Substitutions in a minibinder against a putative pterin-4-alpha-carbinolamine dehydratase

The target is a putative bacterial pterin-4-alpha-carbinolamine dehydratase. Its site comprises one face of a helix, an adjacent strand and nearby loops.

Target sequence: MPPNRLTDEELETLSTRLPEWTSDGTTLSREFRFADFAAAFGFMSEVAEIAESLDHHPDWSNSWNRVAVSLTTHSAGGLTLLDLALAEAMDELAGRVPGGPTPDA

Starting 94-residue binder: SITTTTIPATLIFYDKNDKETQRYDVTATIVIDGDTLTLTLKHRAKKNGISNTVEGDLTAKKNSPGSWRFAEKDGKEAIVVDLGDGKYMELVRQ

Predicted complex (target, then binder):
């Protein structure tokens, strides 16, 4: 069964729960900026293991130290708890990677 | 002319003291167009039997910051890419 889409109330919590991400109501987007390509590649390699375990994969691209991420659940036609879980895991992992991004204050 | 090659390779990252910091088995697609190197590096995670692909892309110009050069490591063809701040990576043909 596909997961349920986030409710309007849950969507309204996204700016508090995920302050570094932006949302149009159907996608979550963030650009991660790392110290160098080594940090960016290591981050993506670890996220890929999490994504495989969730069976839920980001739409992303990399250029040097930057990783641009877009999350949505295609089968639900929008955002689900899987997107939220993956975004939160990415934020946590980015904070642990040597040379990871510094969040805004 | 443009040269495109896809090979199995070892990707190794180094810090400013030449110390290896990370190592990956990758499938590398190497595009050379004049002085411009474009790499697509697909890492396959094999721990616990899980196979996954991560694609990292970079474009580097010869003889400038972020520059690249051909090299050799233990008799194997290699590419070295400067990553800044004394850090670099080697892409070594398997």
């Amino acid at each position: 069964m596909p997961p349920n889409r986030l409710t309007d109330e849950e969507l309204e919590t996204l700016s508090t729960r995920l302050p570094e991400w932006t949302s149009d109501g159907t996608t979550l987007s963030r650009e991660f900026r790392f110290a160098d390509f080594a940090a960016a590649f290591g981050f993506m390699s670890e996220v890929a293991e999490i994504a495989e375990s969730l069976d839920h994969h980001p739409d992303w691209s990399n250029s040097w130290n930057r990783v641009a991420v877009s999350l949505t659940t295609h089968s639900a036609g929008g955002l689900t708890l899987l997107d939220l879980a993956l975004a939160e895991a990415m934020d946590e992992l980015a904070g642990r990677v040597p040379g990871g991004p510094t969040p805004d204050a | 002319s443009i040269t495109t090659t896809t090979i199995p390779a070892t990707l190794i990252f180094y810090d400013k003291n030449d110390k290896e910091t990370q190592r990956y088995d990758v499938t590398a697609t190497i595009v050379i167009d004049g002085d411009t190197l474009t790499l697509t590096l697909k890492h396959r995670a094999k721990k616990n039997g899980i196979s996954n692909t991560v694609e990292g892309d970079l474009t580097a110009k010869k003889n400038s910051p972020g520059s690249w050069r051909f090299a050799e490591k233990d008799g194997k063809e290699a590419i070295v890419v400067d990553l800044g701040d004394g850090k670099y990576m080697e892409l070594v043909r398997q």

The target helix presents Phe37, Phe41 and Met44, followed by the small Ser45 and Ala48 and the acidic Glu49 and Glu52. Trp60 and Asn62 lie on the strand, with Trp64 just beyond it. All structures and binding effects described here are computed predictions, not experimental measurements.

Each mutant is built from and compared with the reference, the best design so far. Substitutions always refer to the binder and are kept only where stated.

(1) V54L lengthens a strand 4 valine that rests against target Met44 and Ser45. The substitution is predicted to weaken binding. Leucine keeps both contacts and also reaches target Trp60, so the contacts do not explain the loss; valine's preference for β-strands may matter.

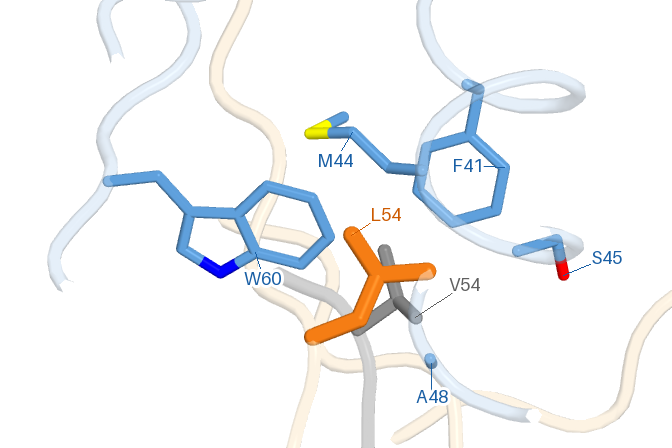
V54L is shown with the old side chain in gray, the new one in orange and target Phe41, Met44, Ser45, Ala48 and Trp60 in blue. These views use one predicted model apiece and draw its polar contacts as dashes; a bond that most other predictions lack is treated as absent in the text.

(2) G56Y/D57E/K87E alters strands 4 and 7. Binder Gly56 grazes target Phe37, Phe41, Met44 and Asn62, the Asp57 backbone hydrogen-bonds to target Asn62 and Trp64, and Lys87 forms a salt bridge with target Asp36. Predicted binding is much weaker. The tyrosine gains helix contacts, but Glu57 loses the Trp64 bond and Glu87 faces a like charge. Crowding and repulsion may both contribute.

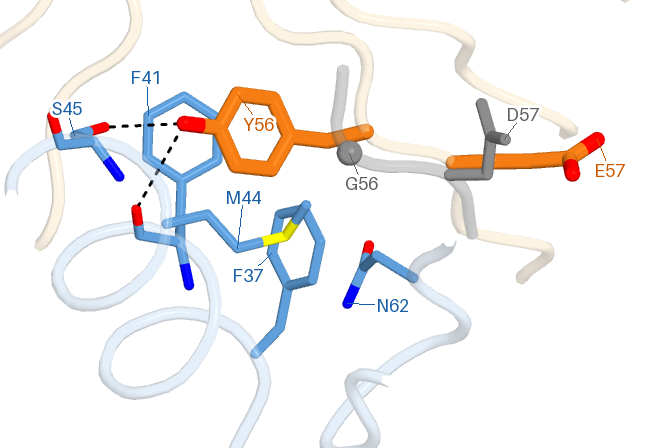
G56Y and D57E are shown with target Phe37, Phe41, Met44, Ser45 and Asn62.

(3) F13R/N52L/V81G changes strands 1, 4 and 6. Binder Phe13 contacts target Phe37, Ala38 and Phe41, Asn52 meets target Ala48, and Val81 brushes target Trp64. The combination is predicted to weaken binding greatly. No reliable bound arrangement emerges; placing a charge against the aromatic patch is one plausible cause.

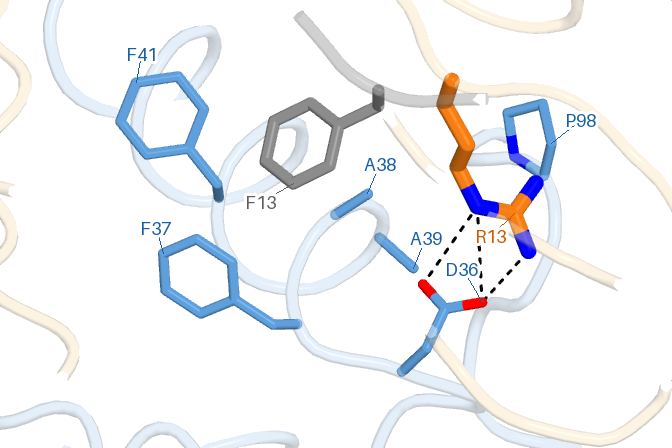
F13R is shown with target residues including Phe37, Ala38 and Phe41.

(4) A45V enlarges a strand 3 alanine that scarcely reaches target Glu49. Predicted binding is stronger, and this mutant becomes the reference. Valine packs against target Ala48 and Glu49, probably filling space beside the helix, although binder Asn52 and Val54 give up contact with target Ala48 and Ser45, respectively.

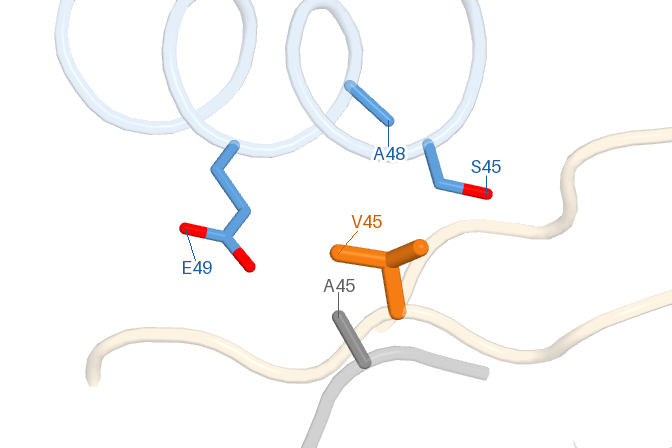
A45V is shown with target Ser45, Ala48 and Glu49.

(5) Y24R/L58F/D82R spans strands 2, 4 and 6. Binder Tyr24 lies against target Phe41 and Ser45, and Leu58 against target Phe37 and Trp64, while Asp82 only skims that tryptophan. Predicted binding is far weaker. Arg24 gains a salt bridge to target Glu46, but binder Asp57 and Thr59 lose their backbone bonds to target Asn62 and Trp64. The bulkier Phe58 between them may displace the strand, though its effect is not isolated.

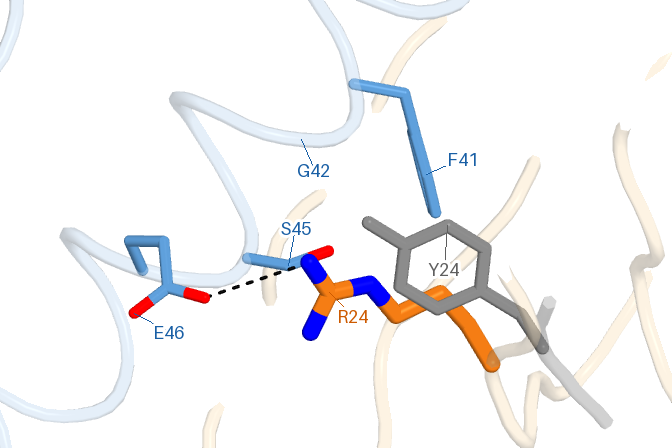
Y24R is shown with target Phe41, Gly42, Ser45 and Glu46.

(6) Y24N/G56H/V81I replaces the same tyrosine on target Phe41 and Ser45, along with the marginally contacting Gly56 and Val81. Together these are predicted to weaken binding sharply. Asn24 and His56 hydrogen-bond to target Ser45 and Asn62, respectively, yet binder Asp57 loses its backbone bonds and Leu41 leaves target Phe37. Bulk at position 56 may wedge the chains apart.

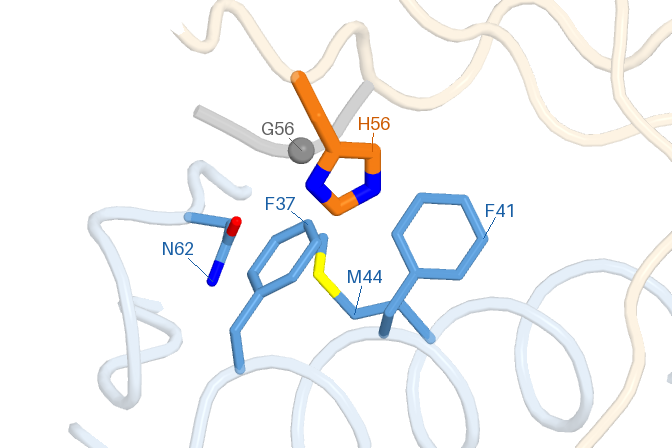
G56H is shown with target Phe37, Phe41, Met44 and Asn62.

(7) Y24H changes only the strand 2 tyrosine covering target Phe41 and Ser45. Predicted binding is much weaker. Histidine retains Phe41 but not Ser45, and binder Thr59 loses its bond to target Trp64. The smaller, more polar ring probably covers the helix less well.

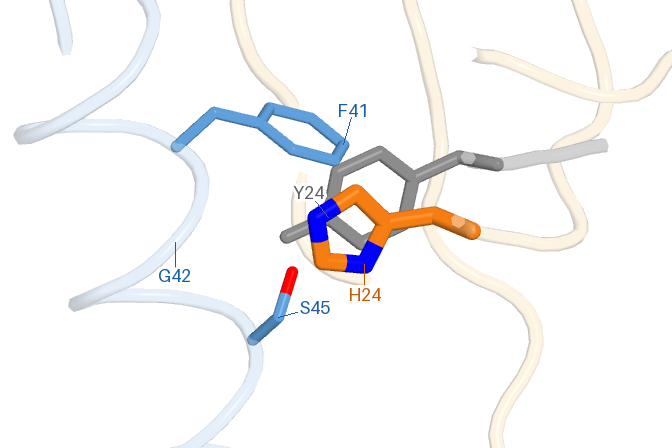
Y24H is shown with target Phe41, Gly42 and Ser45.

(8) L41K replaces a strand 3 leucine in contact with target Phe37 and Phe41. It is predicted to weaken binding severely. The complex can no longer be modelled with confidence, likely because burying a charge against these rings is costly.

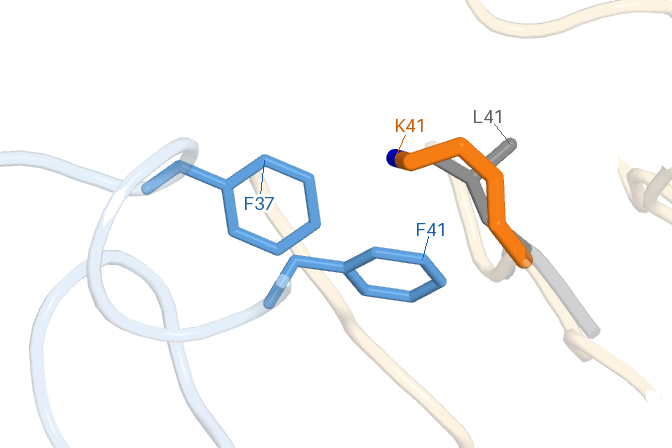
L41K is shown with target Phe37 and Phe41.

(9) L11D/L41I/N52L alters strands 1, 3 and 4. Binder Leu11 touches target Phe41, Leu41 touches both target phenylalanines, and Asn52 now only grazes target Ala48, Glu52 and His57. Predicted binding is far weaker. Ile41 keeps its partners and Leu52 packs more closely, but Asp11 disengages and binder Phe13 loses target Phe41. Disrupted hydrophobic packing around that ring is a likely explanation.

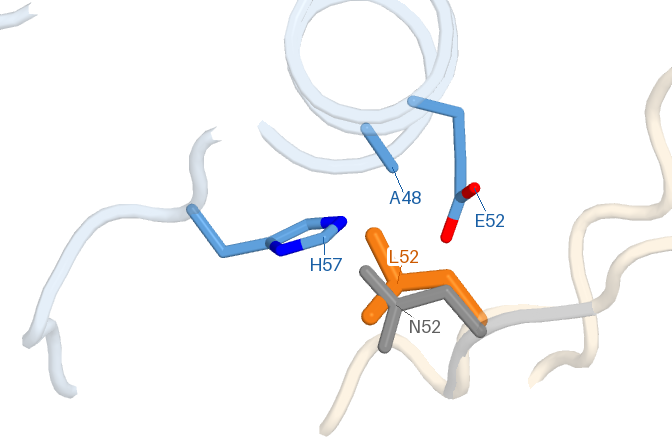
N52L is shown with target Ala48, Glu52 and His57.

(10) V54L recurs in the Val45 background, where binder Val54 contacts target Phe41 and Met44. It is predicted to weaken binding substantially. Leucine adds target Ser45 and Trp60, while binder Val45 loses target Ala48 and Asp57 loses its bond to target Trp64. The longer side chain may push its neighbours out of place.

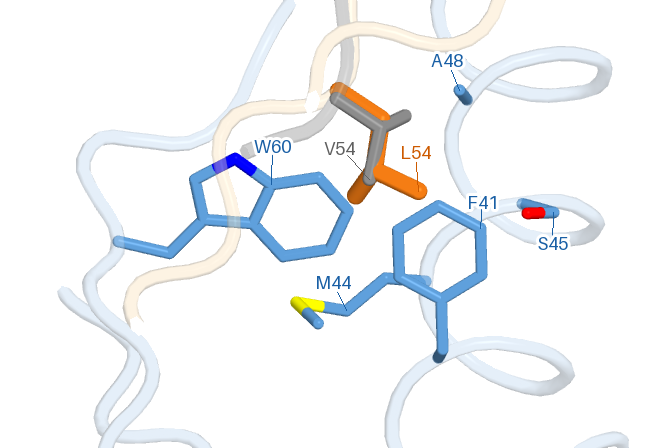
V54L is shown with target Phe41, Met44, Ser45, Ala48 and Trp60.

(11) K47E reverses the charge of a strand 3 lysine lying against target Glu52. Predicted binding is weaker. The new glutamate makes only slight contact there, consistent with repulsion from the acidic end of the helix.

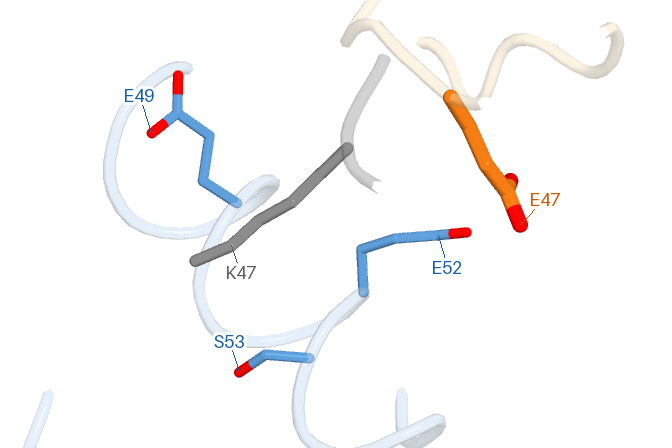
K47E is shown with target Glu49, Glu52 and Ser53.

(12) H43W enlarges a strand 3 histidine that rests on target Phe41. This is predicted to weaken binding greatly. Tryptophan extends to target Met44 and Ser45, but binder Thr59 loses its backbone bond to target Trp64, suggesting that the larger ring shifts the binder's seating.

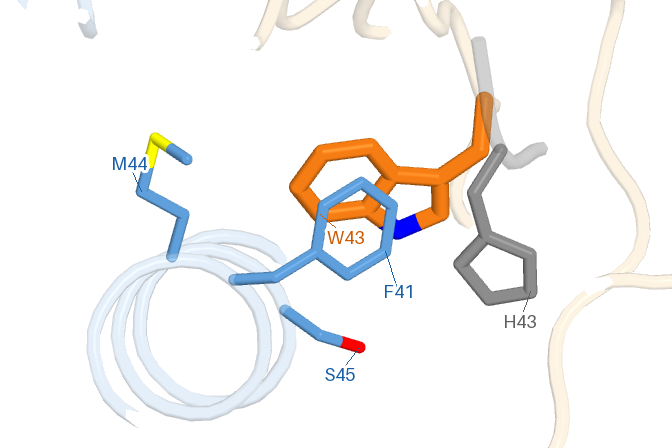
H43W is shown with target Phe41, Met44 and Ser45.

(13) G56Y alone adds a side chain where strand 4 lightly meets target Phe37, Phe41, Met44 and Asn62. Predicted binding is much weaker. Tyrosine packs against the first three and hydrogen-bonds to the target Ser45 backbone, but binder Asp57 loses its backbone bonds. Glycine probably permits the close approach those bonds require.

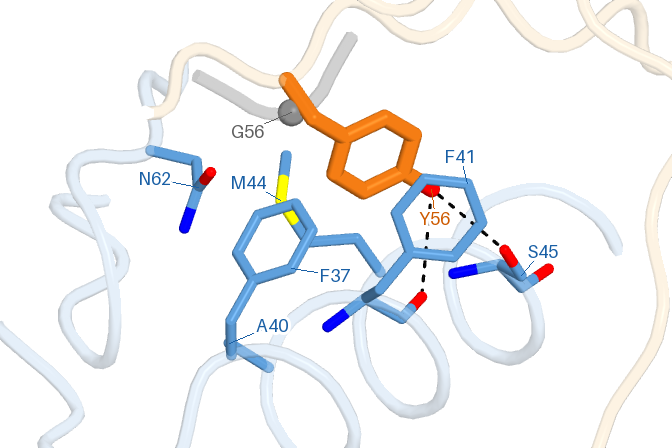
G56Y is shown with target residues including Phe37, Phe41, Met44 and Ser45.

(14) D57H replaces the strand 4 aspartate whose backbone bonds to target Asn62 and Trp64. It is predicted to strengthen binding and joins A45V in the reference. Histidine preserves those bonds and also packs against Asn62. The added contact, or removal of the negative charge, may explain the gain.

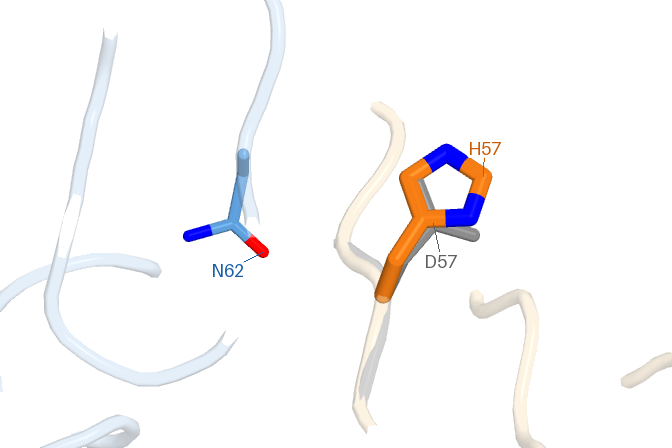
D57H is shown with target Asn62.

(15) N52M replaces a strand 4 asparagine that now leans on target Glu52. Predicted binding is essentially unchanged, and the reference stands. Methionine instead reaches target Ala48, His57, Pro58 and Trp60; the contacts do not explain why this broader packing brings no benefit.

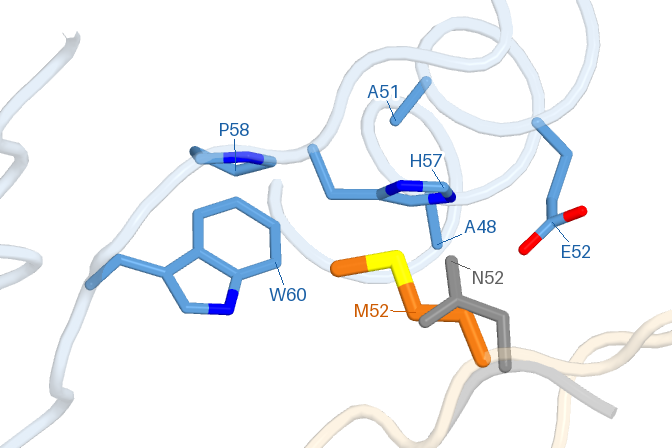
N52M is shown with target residues including Ala48, His57, Pro58 and Trp60.

(16) I50R/N52M/H57N lies entirely on strand 4. Binder Ile50 grazes target Glu52, Asn52 packs against that glutamate, and binder His57 engages target Asn62 and Trp64. Predicted binding is stronger, and all three substitutions enter the reference. Arg50 forms a salt bridge with target Glu52, Met52 contacts target Ala48, Glu52, His57, Pro58 and Trp60, and Asn57 adds a hydrogen bond to the target Asn62 backbone. Since N52M alone is neutral, the salt bridge is a plausible contributor, but it is not tested separately.

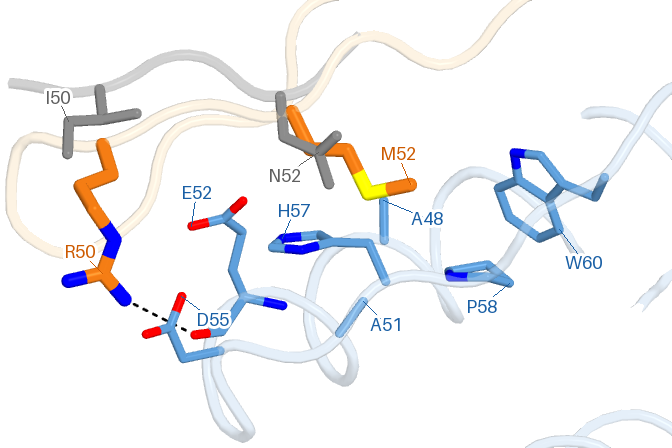
N52M and I50R are shown with target residues including Glu52, His57, Pro58 and Trp60.

(17) R50K/M52E/L83K changes that salt-bridging arginine, the methionine reaching target Trp60, and a strand 6 leucine on target Trp64. The mutant is predicted to weaken binding. Lys83 still contacts Trp64, but Lys50 loses the salt bridge, and binder Glu52 sits near target Glu52 while packing only against target His57. Lost packing and poorer charge pairing probably combine.

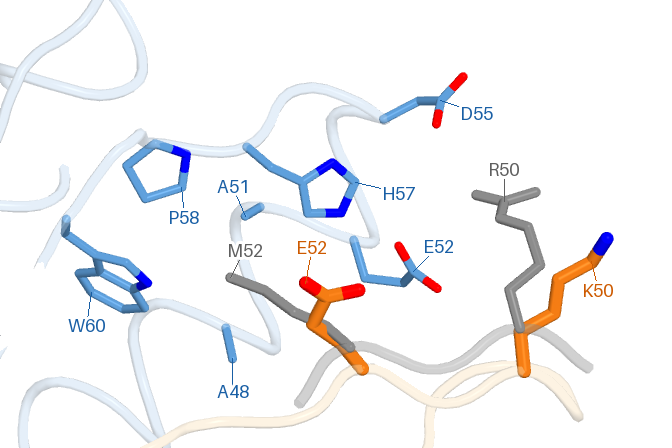
M52E and R50K are shown with target residues including Glu52, His57 and Trp60.

(18) R44L/N57H/V80I changes binder Asn57, bonded to target Asn62 and Trp64, and two residues on strands 3 and 6 without persistent target contacts. Predicted binding is about the same, so the reference is retained. Binder His57 trades a side-chain hydrogen bond for packing against Asn62, perhaps an even exchange, while Leu44 and Ile80 stay off the interface.

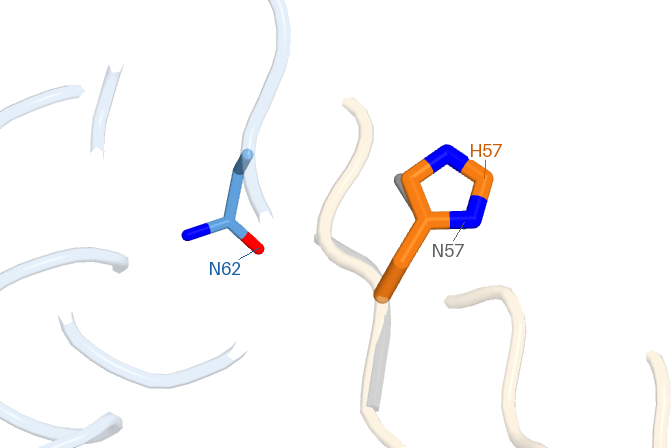
N57H is shown with target Asn62.

The best design is mutant 16, which carries A45V/I50R/N52M/D57N relative to the start. Its predicted binding is much stronger than the starting design's, and its interface is modelled with confidence.

Final sequence: SITTTTIPATLIFYDKNDKETQRYDVTATIVIDGDTLTLTLKHRVKKNGRSMTVEGNLTAKKNSPGSWRFAEKDGKEAIVVDLGDGKYMELVRQ

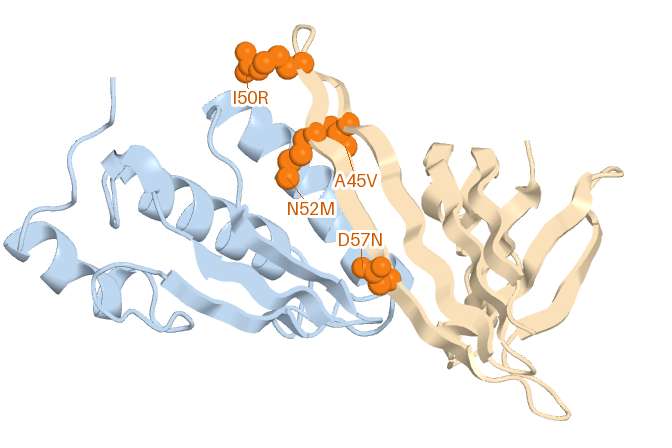
The final complex is shown with the target in pale blue, the binder in pale orange and side chains differing from the start as orange spheres.

The predictions favor a hydrophobic cover over target Phe37, Phe41 and Trp64, supplied by binder Leu11, Phe13, Tyr24, Leu41, Leu58, Leu83 and Met89. They also favor backbone hydrogen bonds from binder positions 57 and 59 to target Asn62 and Trp64, with glycine at 56 and asparagine or histidine at 57. Along the helix, valine suits binder positions 45 and 54, and methionine is accommodated at 52. The preferred design sets positive side chains against target acids: Lys47 and Arg50 at Glu52, and Lys87 at Asp36. The predictions disfavor charges within the aromatic patch, acids facing target acids, a smaller ring at binder position 24, and extra bulk at 43, 54 or 56, where new contacts often come at the cost of backbone hydrogen bonds.